# Side-chain swaps in a nanobody against a phosphate-binding protein

The surface this nanobody covers combines an acidic loop, neighbouring strands, helical residues and the C-terminus of its target, a phosphate ABC transporter substrate-binding protein from unclassified Gammaproteobacteria. All structures and outcomes here are computed predictions, and none comes from an assay.

Target sequence, possibly a single domain: MLSMLFMMSVFSVVLAEPDEEDTFYIIVNKNNSIETITIGQLSRVFTKKTKKFDNGVAALPIAQRASRSVTQLFNLRVLKKNAKQLKYYWSRKMFSGSSKPPKALSSDMEVEKFVASLQNAIGYVSQLPTSTQVKVLTVEP

Starting nanobody: QVQLVESGGGLVQVGGSLRLSCVVSGSISDLYSIGWYRQAPGKRREMVADIKIDGRIKYAGSVKGRFTISRDNAKKTSYLQMNNVKPEDTGVYYCRLSFIGIYWGQGTQVTVSS

Computed backbone of the complex, before any changes:
């Protein structure tokens, strides 16, 4: 059911659907051949321990800004790292010159746009995507 | 795979009590929210109670004070204690887990008889 419509209840319906469900969804480009991913694979991609999905296709991880609740949730559930642990992980990687954190975008919409434009991108969003140019992966533990 | 198995449903008299259980199977961390939804015939599935990942507990107004949700992470089980049940509590009760996406159990029938 749509959340309470605050602005208008008379002639037009204002649809405001902020929904906090303690979850997120993994999205890729609609033309990407993968349909499923394990949590372990997802973790390796987003910590840049690999540059490819298990089927050999290149993988470009797209994160969101650290201040976003979806990012904190993803980091805990997938990376099993809080903000301090993740900062330490990336500090070591950057100091050694081996890799940089994934590009961090500021909203679900920006992630959807980026993933829609790039066949090998993979990102996470707090709500089911609205674009037909992306698809949601089945995530297996 | 993540699976949710509800149990404890059945026939209960008005004013009685019943305890539902939901066992979470699969190799996932305890960093999830878990709750109970119900669906009466001809009605939409509605939230009954939910334990959020940050520990907050939410109840539907219609069950507050009568139902209690809890979880035992060691047993990977959520409980819904239903006290002072009413005819309007009749329906199929579903366990719902939020982790990476949403998972549902198959449901357990609760029938409150007068």
């Amino acid at each position: 059911m749509l959340s309470m419509l605050f602005m208008m209840s008379v002639f037009s319906v204002v649809l405001a659907e902020p929904d906090e469900e303690d979850t997120f969804y993994i999205i890729v480009n609609k033309n990407n051949s993968i349909e499923t991913i394990t949590i372990g694979q997802l973790s390796r991609v987003f910590t840049k321990k690999t540059k490819k999905f298990d089927n050999g296709v290149a993988a470009l991880p797209i994160a969101q800004r650290a201040s976003r609740s979806v990012t904190q949730l993803f980091n805990l559930r997938v990376l099993k790292k809080n903000a301090k642990q993740l900062k330490y992980y990336w500090s070591r990687k950057m100091f050694s010159g081996s890799s940089k954190p994934p590009k961090a975008l500021s909203s679900d919409m920006e992630v959807e746009k980026f993933v829609a434009s790039l066949q090998n991108a993979i990102g996470y969003v707090s709500q089911l995507p609205t674009s037909t140019q992306v698809k949601v992966l089945t995530v297996e533990p | 795979q993540v699976q949710l198995v509800e149990s404890g449903g059945g026939l209960v008299q008005v004013g009685g009590s019943l305890r539902l259980s939901c066992v979470v199977s699969g190799s996932i961390s305890d960093l999830y929210s878990i709750g109970w939804y119900r669906q009466a015939p001809g009605k939409r599935r509605e939230m009954v109670a939910d334990i959020k990942i940050d520990g907050r507990i939410k109840y539907a107004g219609s069950v507050k004070g009568r139902f209690t949700i809890s979880r035992d992470n060691a047993k990977k089980t959520s409980y819904l204690q239903m006290n002072n049940v009413k005819p309007e509590d009749t329906g199929v009760y579903y366990c719902r887990l939020s982790f990476i996406g949403i998972y549902w159990g198959q449901g357990t029938q609760v029938t409150v008889s007068s």

Numbering runs sequentially along each chain, without an antibody scheme. Initially, the binder's CDR3 lies against target residues Glu21 to Phe24, Ile39, Arg77 and Val139. CDR1 reaches the target's Asp22, Leu76, Arg77 and Pro141, and CDR2 also meets Asp22. Every swap is in the binder, and each trial is compared with the parent sequence, the best design up to that point.

## 1. Positions 52, 98 and 99

Swapping lysine 52 to asparagine, serine 98 to histidine and phenylalanine 99 to leucine is predicted to impair binding greatly. In CDR3, His98 packs along the target's loop but lacks serine's hydrogen bond to the Glu21 backbone, while Leu99 keeps the target's Arg77 and loses Ile39. Asn52 in CDR2 remains peripheral. Either loss could matter, and the parent sequence stays.

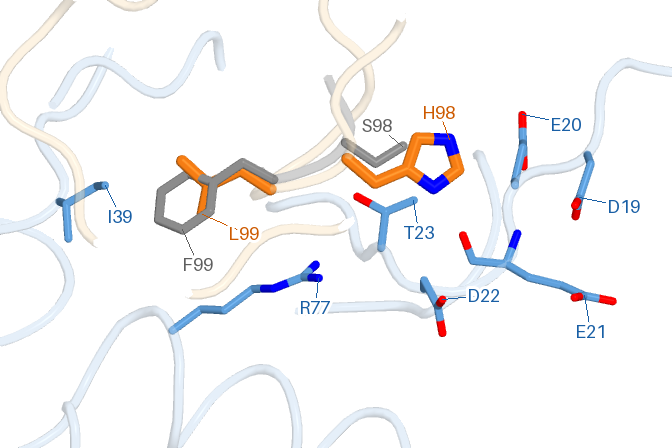
Serine 98 to histidine and phenylalanine 99 to leucine (old side chains gray, new orange) near target Glu21, Asp22, Ile39 and Arg77 (blue). In every panel, a dashed line is a polar contact in that particular model; some don't hold up in repeat predictions, and the text doesn't count them.

## 2. Position 33

Changing serine 33 to threonine in CDR1 is expected to enhance affinity. Serine only rests against the target's Asp22, whereas threonine also hydrogen-bonds to it. The added methyl may orient the hydroxyl well enough to outweigh the binder's Ile53 parting from Asp22. Thr33 enters the parent sequence.

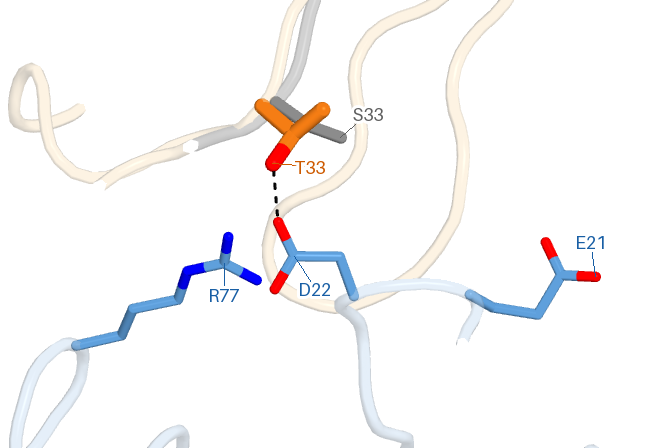
Serine 33 to threonine beside target Glu21, Asp22 and Arg77.

## 3. Position 53

With isoleucine 53 to proline in CDR2, predicted binding is weaker. Isoleucine now lies against the target's Leu76, but proline finds no lasting partner. The binder's Ser98 also loses its contacts with target Glu21, Asp22 and Arg77, suggesting that the rigid ring disturbs more than its own site. Ile53 is kept.

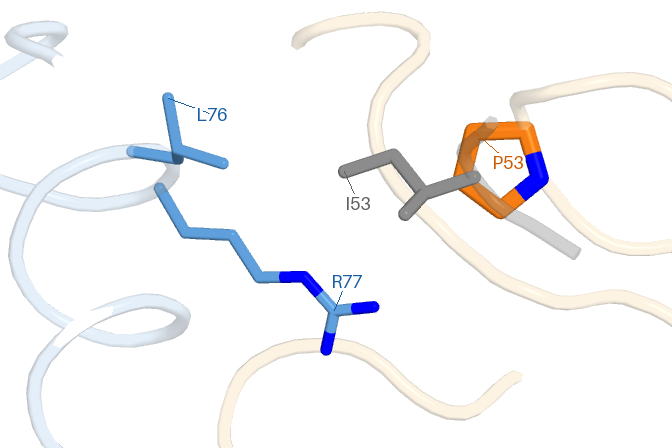
Isoleucine 53 to proline near target Leu76 and Arg77.

## 4. Positions 27 and 98

Together, serine 27 to arginine and serine 98 to methionine are predicted to boost binding. Arg27 in CDR1 takes over from the binder's Ile28 against the target's Pro141. Met98 gives up serine's hydrogen bonds but lays its flexible chain across target Asp22 and Thr23, and the binder's Lys52 gains a salt bridge to Asp22. Neither swap can be credited alone, and both are carried forward.

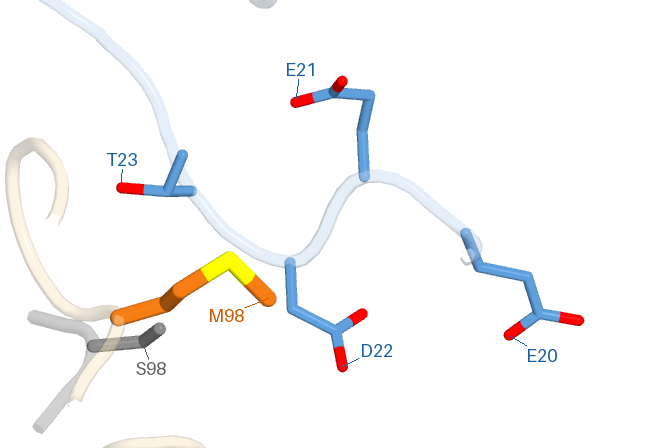
Serine 98 to methionine beside target Glu21, Asp22 and Thr23.

## 5. Positions 33 and 52

Swapping threonine 33 to proline and lysine 52 to leucine is expected to reduce affinity. The hydrogen bond and salt bridge these residues made to the target's Asp22 both disappear, as nonpolar side chains can supply neither. A new salt bridge from binder Asp30 to target Lys80 apparently fails to compensate, and the parent sequence is unchanged.

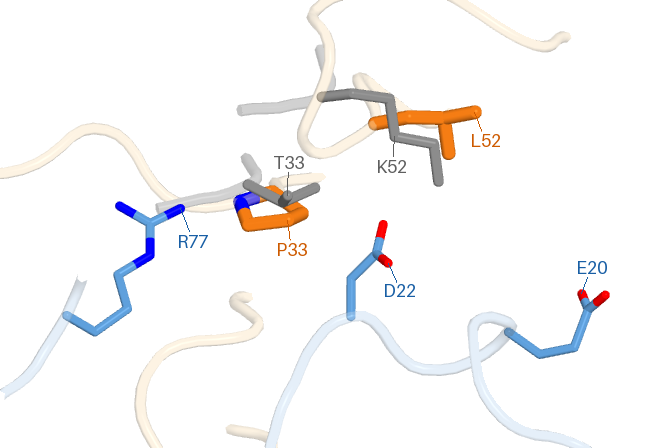
Threonine 33 to proline and lysine 52 to leucine near target Glu20, Asp22 and Arg77.

## 6. Positions 31, 99 and 103

Predicted binding is much weaker with leucine 31 to threonine, phenylalanine 99 to leucine and tyrosine 103 to leucine. No reliable complex emerges, so the new contacts are unknown. In the parent sequence, which stands, Leu31 and Phe99 hold the target's Leu76 and Arg77 respectively, while Tyr103 only grazes Val139. The first two swaps are thus the likelier causes.

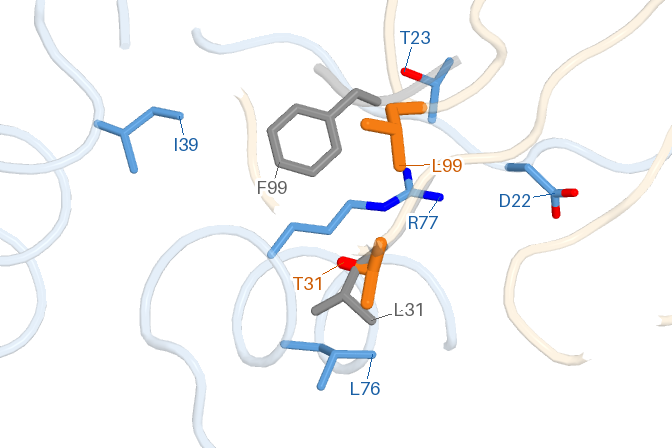
Phenylalanine 99 to leucine and leucine 31 to threonine, overlaid on the earlier pose near target Leu76 and Arg77.

## 7. Positions 31, 96 and 99

The combination of leucine 31 to proline, arginine 96 to lysine and phenylalanine 99 to glutamine is predicted to diminish binding sharply. The binder's placement is uncertain, and the swaps are dropped. Proline restricts a backbone that had hydrogen-bonded to the target's Arg77, and glutamine removes the ring lying against that residue. Arg96, in CDR3, had only skimmed target Asp19.

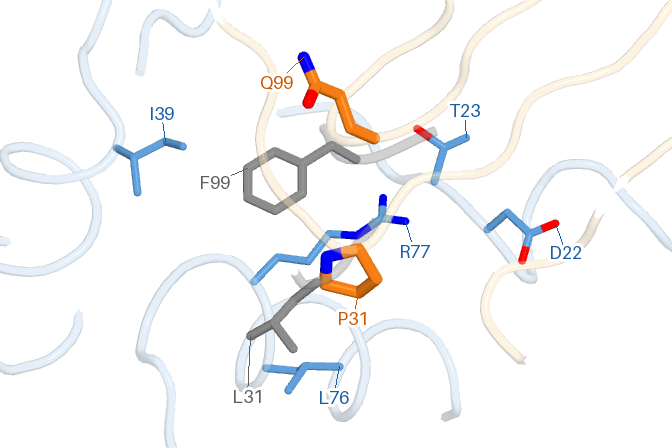
Phenylalanine 99 to glutamine and leucine 31 to proline near target Thr23, Leu76 and Arg77.

## 8. Position 99

On its own, phenylalanine 99 to valine is predicted to impair binding severely. No dependable pose is found, and Phe99 stays. Its broad ring rests on the target's Arg77 while its backbone hydrogen-bonds to Thr23 and Arg77. A short, branched side chain probably cannot support that arrangement.

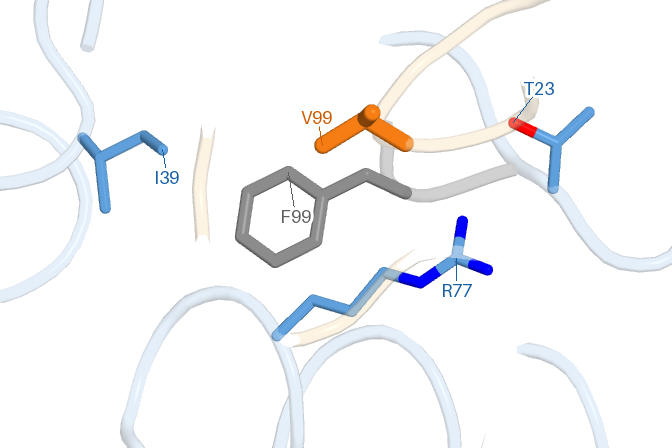
Phenylalanine 99 to valine near target Thr23, Ile39 and Arg77.

## 9. Position 99

Swapping phenylalanine 99 to tyrosine is expected to reduce affinity. Tyrosine preserves the packing on target Arg77 and the backbone bonds to Thr23 and Arg77, so the contacts do not explain the decline. The hydroxyl may be poorly accommodated near the target's nonpolar Ile39. Phenylalanine is retained.

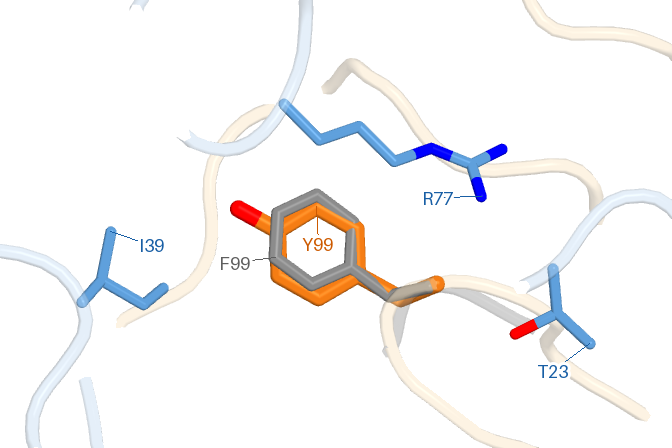
Phenylalanine 99 to tyrosine beside target Thr23, Ile39 and Arg77.

## 10. Positions 31, 100 and 102

With leucine 31 to phenylalanine, isoleucine 100 to arginine and isoleucine 102 to methionine, predicted binding is far weaker. The binder adopts a different pose. In CDR3, Arg100 leaves the target's Phe24, Ile39 and Val139 for Pro141, plausibly because that hydrophobic cluster disfavors a charge. Met102 engages target Tyr25 and Val139, but Phe31 has no stable contact. None of the swaps is kept.

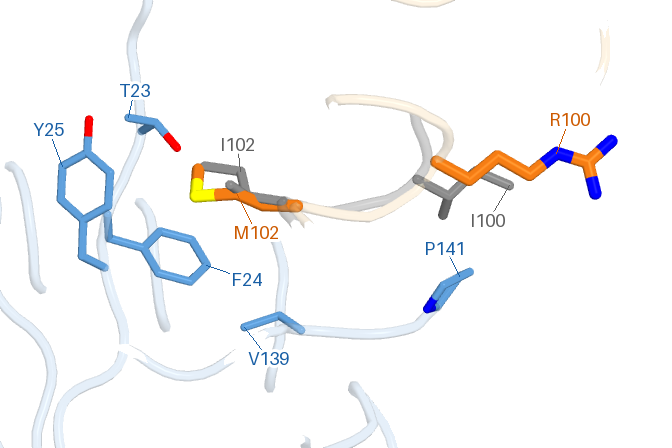
Isoleucine 100 to arginine and isoleucine 102 to methionine, with the old binder overlaid on the new pose, near target Phe24, Tyr25, Val139 and Pro141.

## 11. Positions 31 and 103

Changing leucine 31 to isoleucine and tyrosine 103 to lysine is predicted to diminish binding. Ile31 keeps the backbone bond to the target's Arg77, but its packing moves there from Leu76, perhaps because it branches closer to the backbone. Lys103 loses tyrosine's glancing contact with target Val139. Either swap may be responsible, and the parent sequence stands.

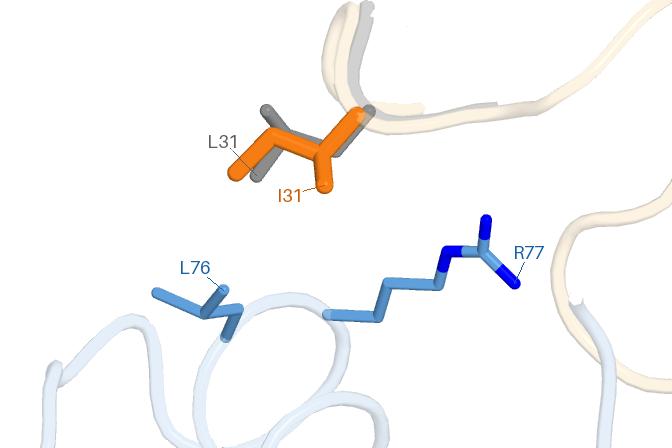
Leucine 31 to isoleucine beside target Leu76 and Arg77.

## 12. Positions 56, 99 and 100

Swapping arginine 56 to methionine, phenylalanine 99 to aspartate and isoleucine 100 to threonine is expected to reduce affinity greatly. The complex cannot be modelled with confidence, and the variant is set aside. Arg56 in CDR2 had no regular partner, so suspicion falls on replacing the nonpolar CDR3 side chains that covered the target's Arg77, Phe24, Ile39 and Val139.

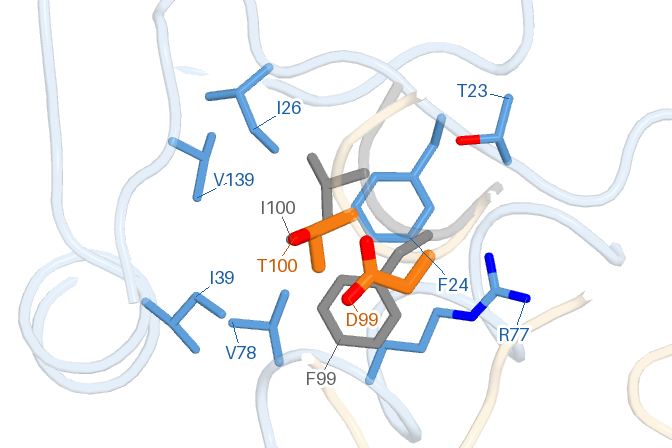
Isoleucine 100 to threonine and phenylalanine 99 to aspartate, overlaid on the earlier pose near target Phe24, Ile39, Arg77 and Val139.

## 13. Position 101

The single swap glycine 101 to isoleucine is predicted to impair binding heavily. It leaves no trustworthy pose. Glycine's backbone hydrogen-bonds to the target's Thr23 and pairs with the Phe24 backbone, a close approach that a bulky side chain probably obstructs. Gly101 remains.

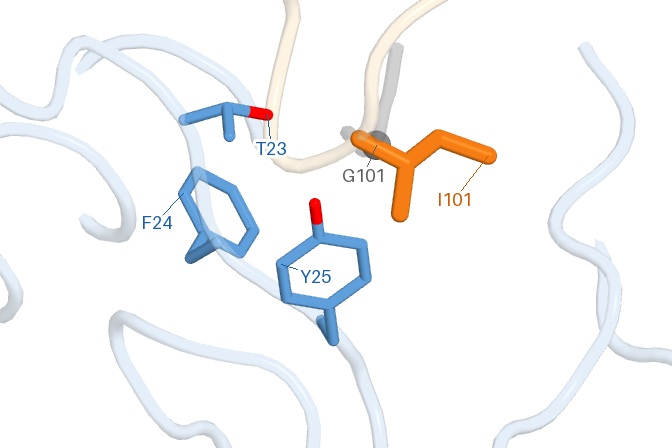
Glycine 101 to isoleucine, overlaid on the earlier pose beside target Thr23, Phe24 and Tyr25.

## 14. Positions 32, 50 and 103

Predicted binding is much weaker after tyrosine 32 to histidine, aspartate 50 to isoleucine and tyrosine 103 to phenylalanine. His32 in CDR1 brushes the target's Arg77 as tyrosine did, Ile50 in CDR2 just reaches Asp19, and Phe103 drifts from Val139. The binder's Lys52 even gains a salt bridge to target Asp19. These contacts do not account for so large a decline, and the swaps are discarded.

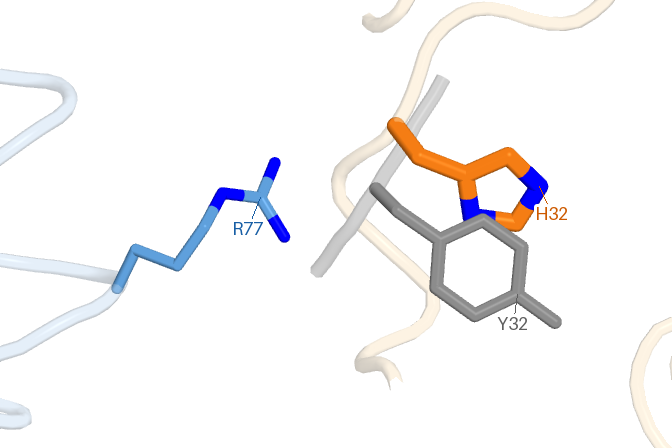
Tyrosine 32 to histidine near target Arg77.

## 15. Positions 32, 56 and 100

Swapping tyrosine 32 to aspartate, arginine 56 to lysine and isoleucine 100 to tryptophan is predicted to diminish binding greatly. No credible placement results, and the parent sequence stays. Of the original residues, only Ile100 was firmly engaged, so tryptophan may be too large for the target's hydrophobic cluster, although the other swaps could contribute.

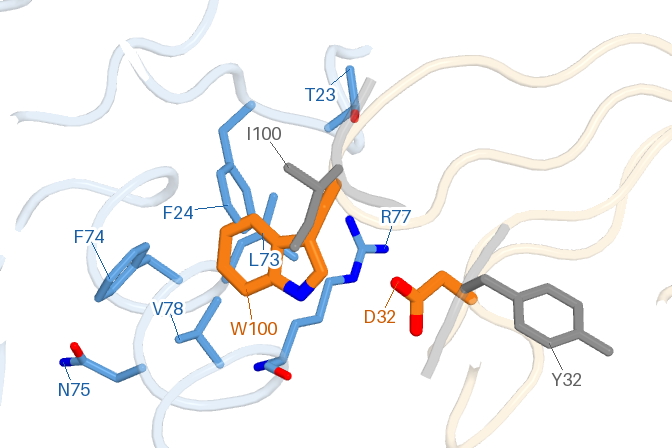
Isoleucine 100 to tryptophan and tyrosine 32 to aspartate, overlaid on the earlier pose near target Phe24, Leu73, Arg77 and Val78.

## 16. Positions 31 and 100

Together, leucine 31 to glutamine and isoleucine 100 to threonine are expected to reduce affinity substantially. Gln31 keeps the backbone bond to the target's Arg77 but loses Leu76, and Thr100 keeps Phe24 and Val139 but loses Ile39. Polar replacements seem to thin the hydrophobic packing at both sites, and neither is adopted.

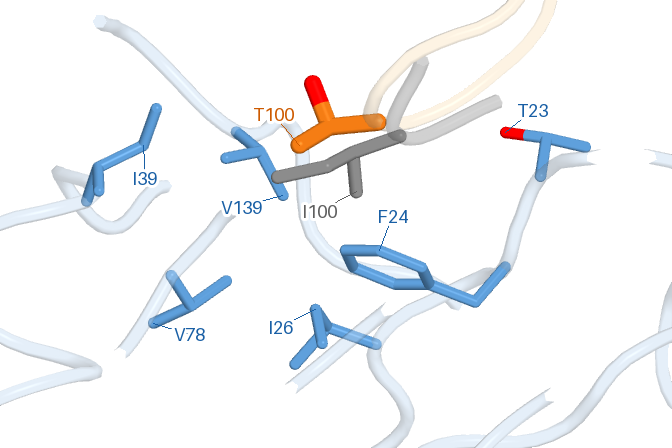
Isoleucine 100 to threonine among target Phe24, Ile39 and Val139.

## 17. Positions 31, 53 and 103

Swapping leucine 31 to alanine, isoleucine 53 to methionine and tyrosine 103 to glutamate is predicted to improve binding. Ala31 preserves both the packing on target Leu76 and the backbone bond to Arg77. Met53 settles against Leu76, which isoleucine only grazes in this parent sequence, so the smaller alanine may make room for it. Glu103 has no steady partner, and the binder's Val2 and Ile28 replace Arg27 at target Pro141. The swaps are kept as a group, with their individual shares unknown.

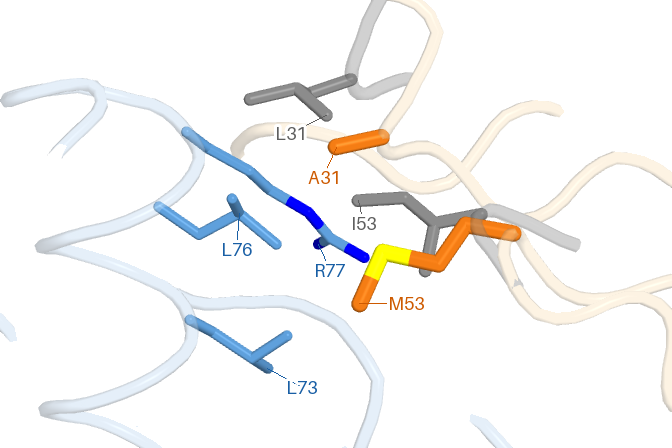
Leucine 31 to alanine and isoleucine 53 to methionine beside target Leu73, Leu76 and Arg77.

## What the target asks of a binder

The best design comes from trial 17 and carries Arg27, Ala31, Thr33, Met53, Met98 and Glu103. Its interface is modelled with confidence, and its predicted binding is far stronger than that of the starting nanobody.

Final sequence: QVQLVESGGGLVQVGGSLRLSCVVSGRISDAYTIGWYRQAPGKRREMVADIKMDGRIKYAGSVKGRFTISRDNAKKTSYLQMNNVKPEDTGVYYCRLMFIGIEWGQGTQVTVSS

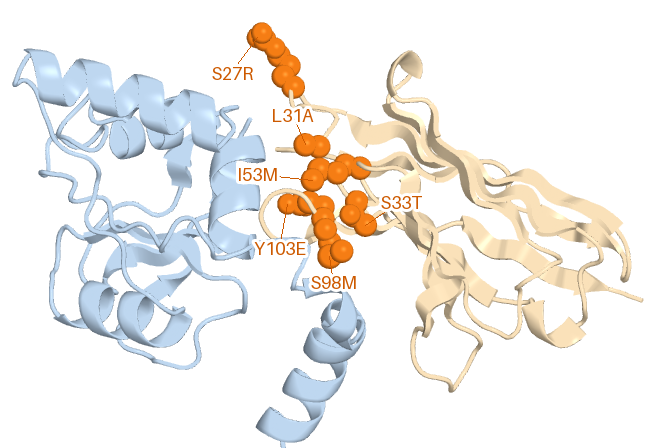
The final complex, with the target pale blue, the binder pale orange and side chains that differ from the start as orange spheres.

The predictions favor an intact CDR3 core: Phe99 against the target's Arg77, a medium-sized aliphatic residue such as Ile100 against Phe24, Ile39 and Val139, and Gly101 where the backbones meet. Around it, they favor threonine at binder position 33 to hydrogen-bond with the target's Asp22. As parts of combinations, they also favor Met98 along the acidic loop and nonpolar Ala31 and Met53 at the target's Leu76. The binder's Val2 and Ile28 cover target Pro141.

Single swaps argue against valine or even tyrosine at binder position 99, bulk at 101 and proline at 53. Combined swaps suggest, less firmly, avoiding polar, charged or oversized residues at 100 and preserving the polar partners of the target's Asp22.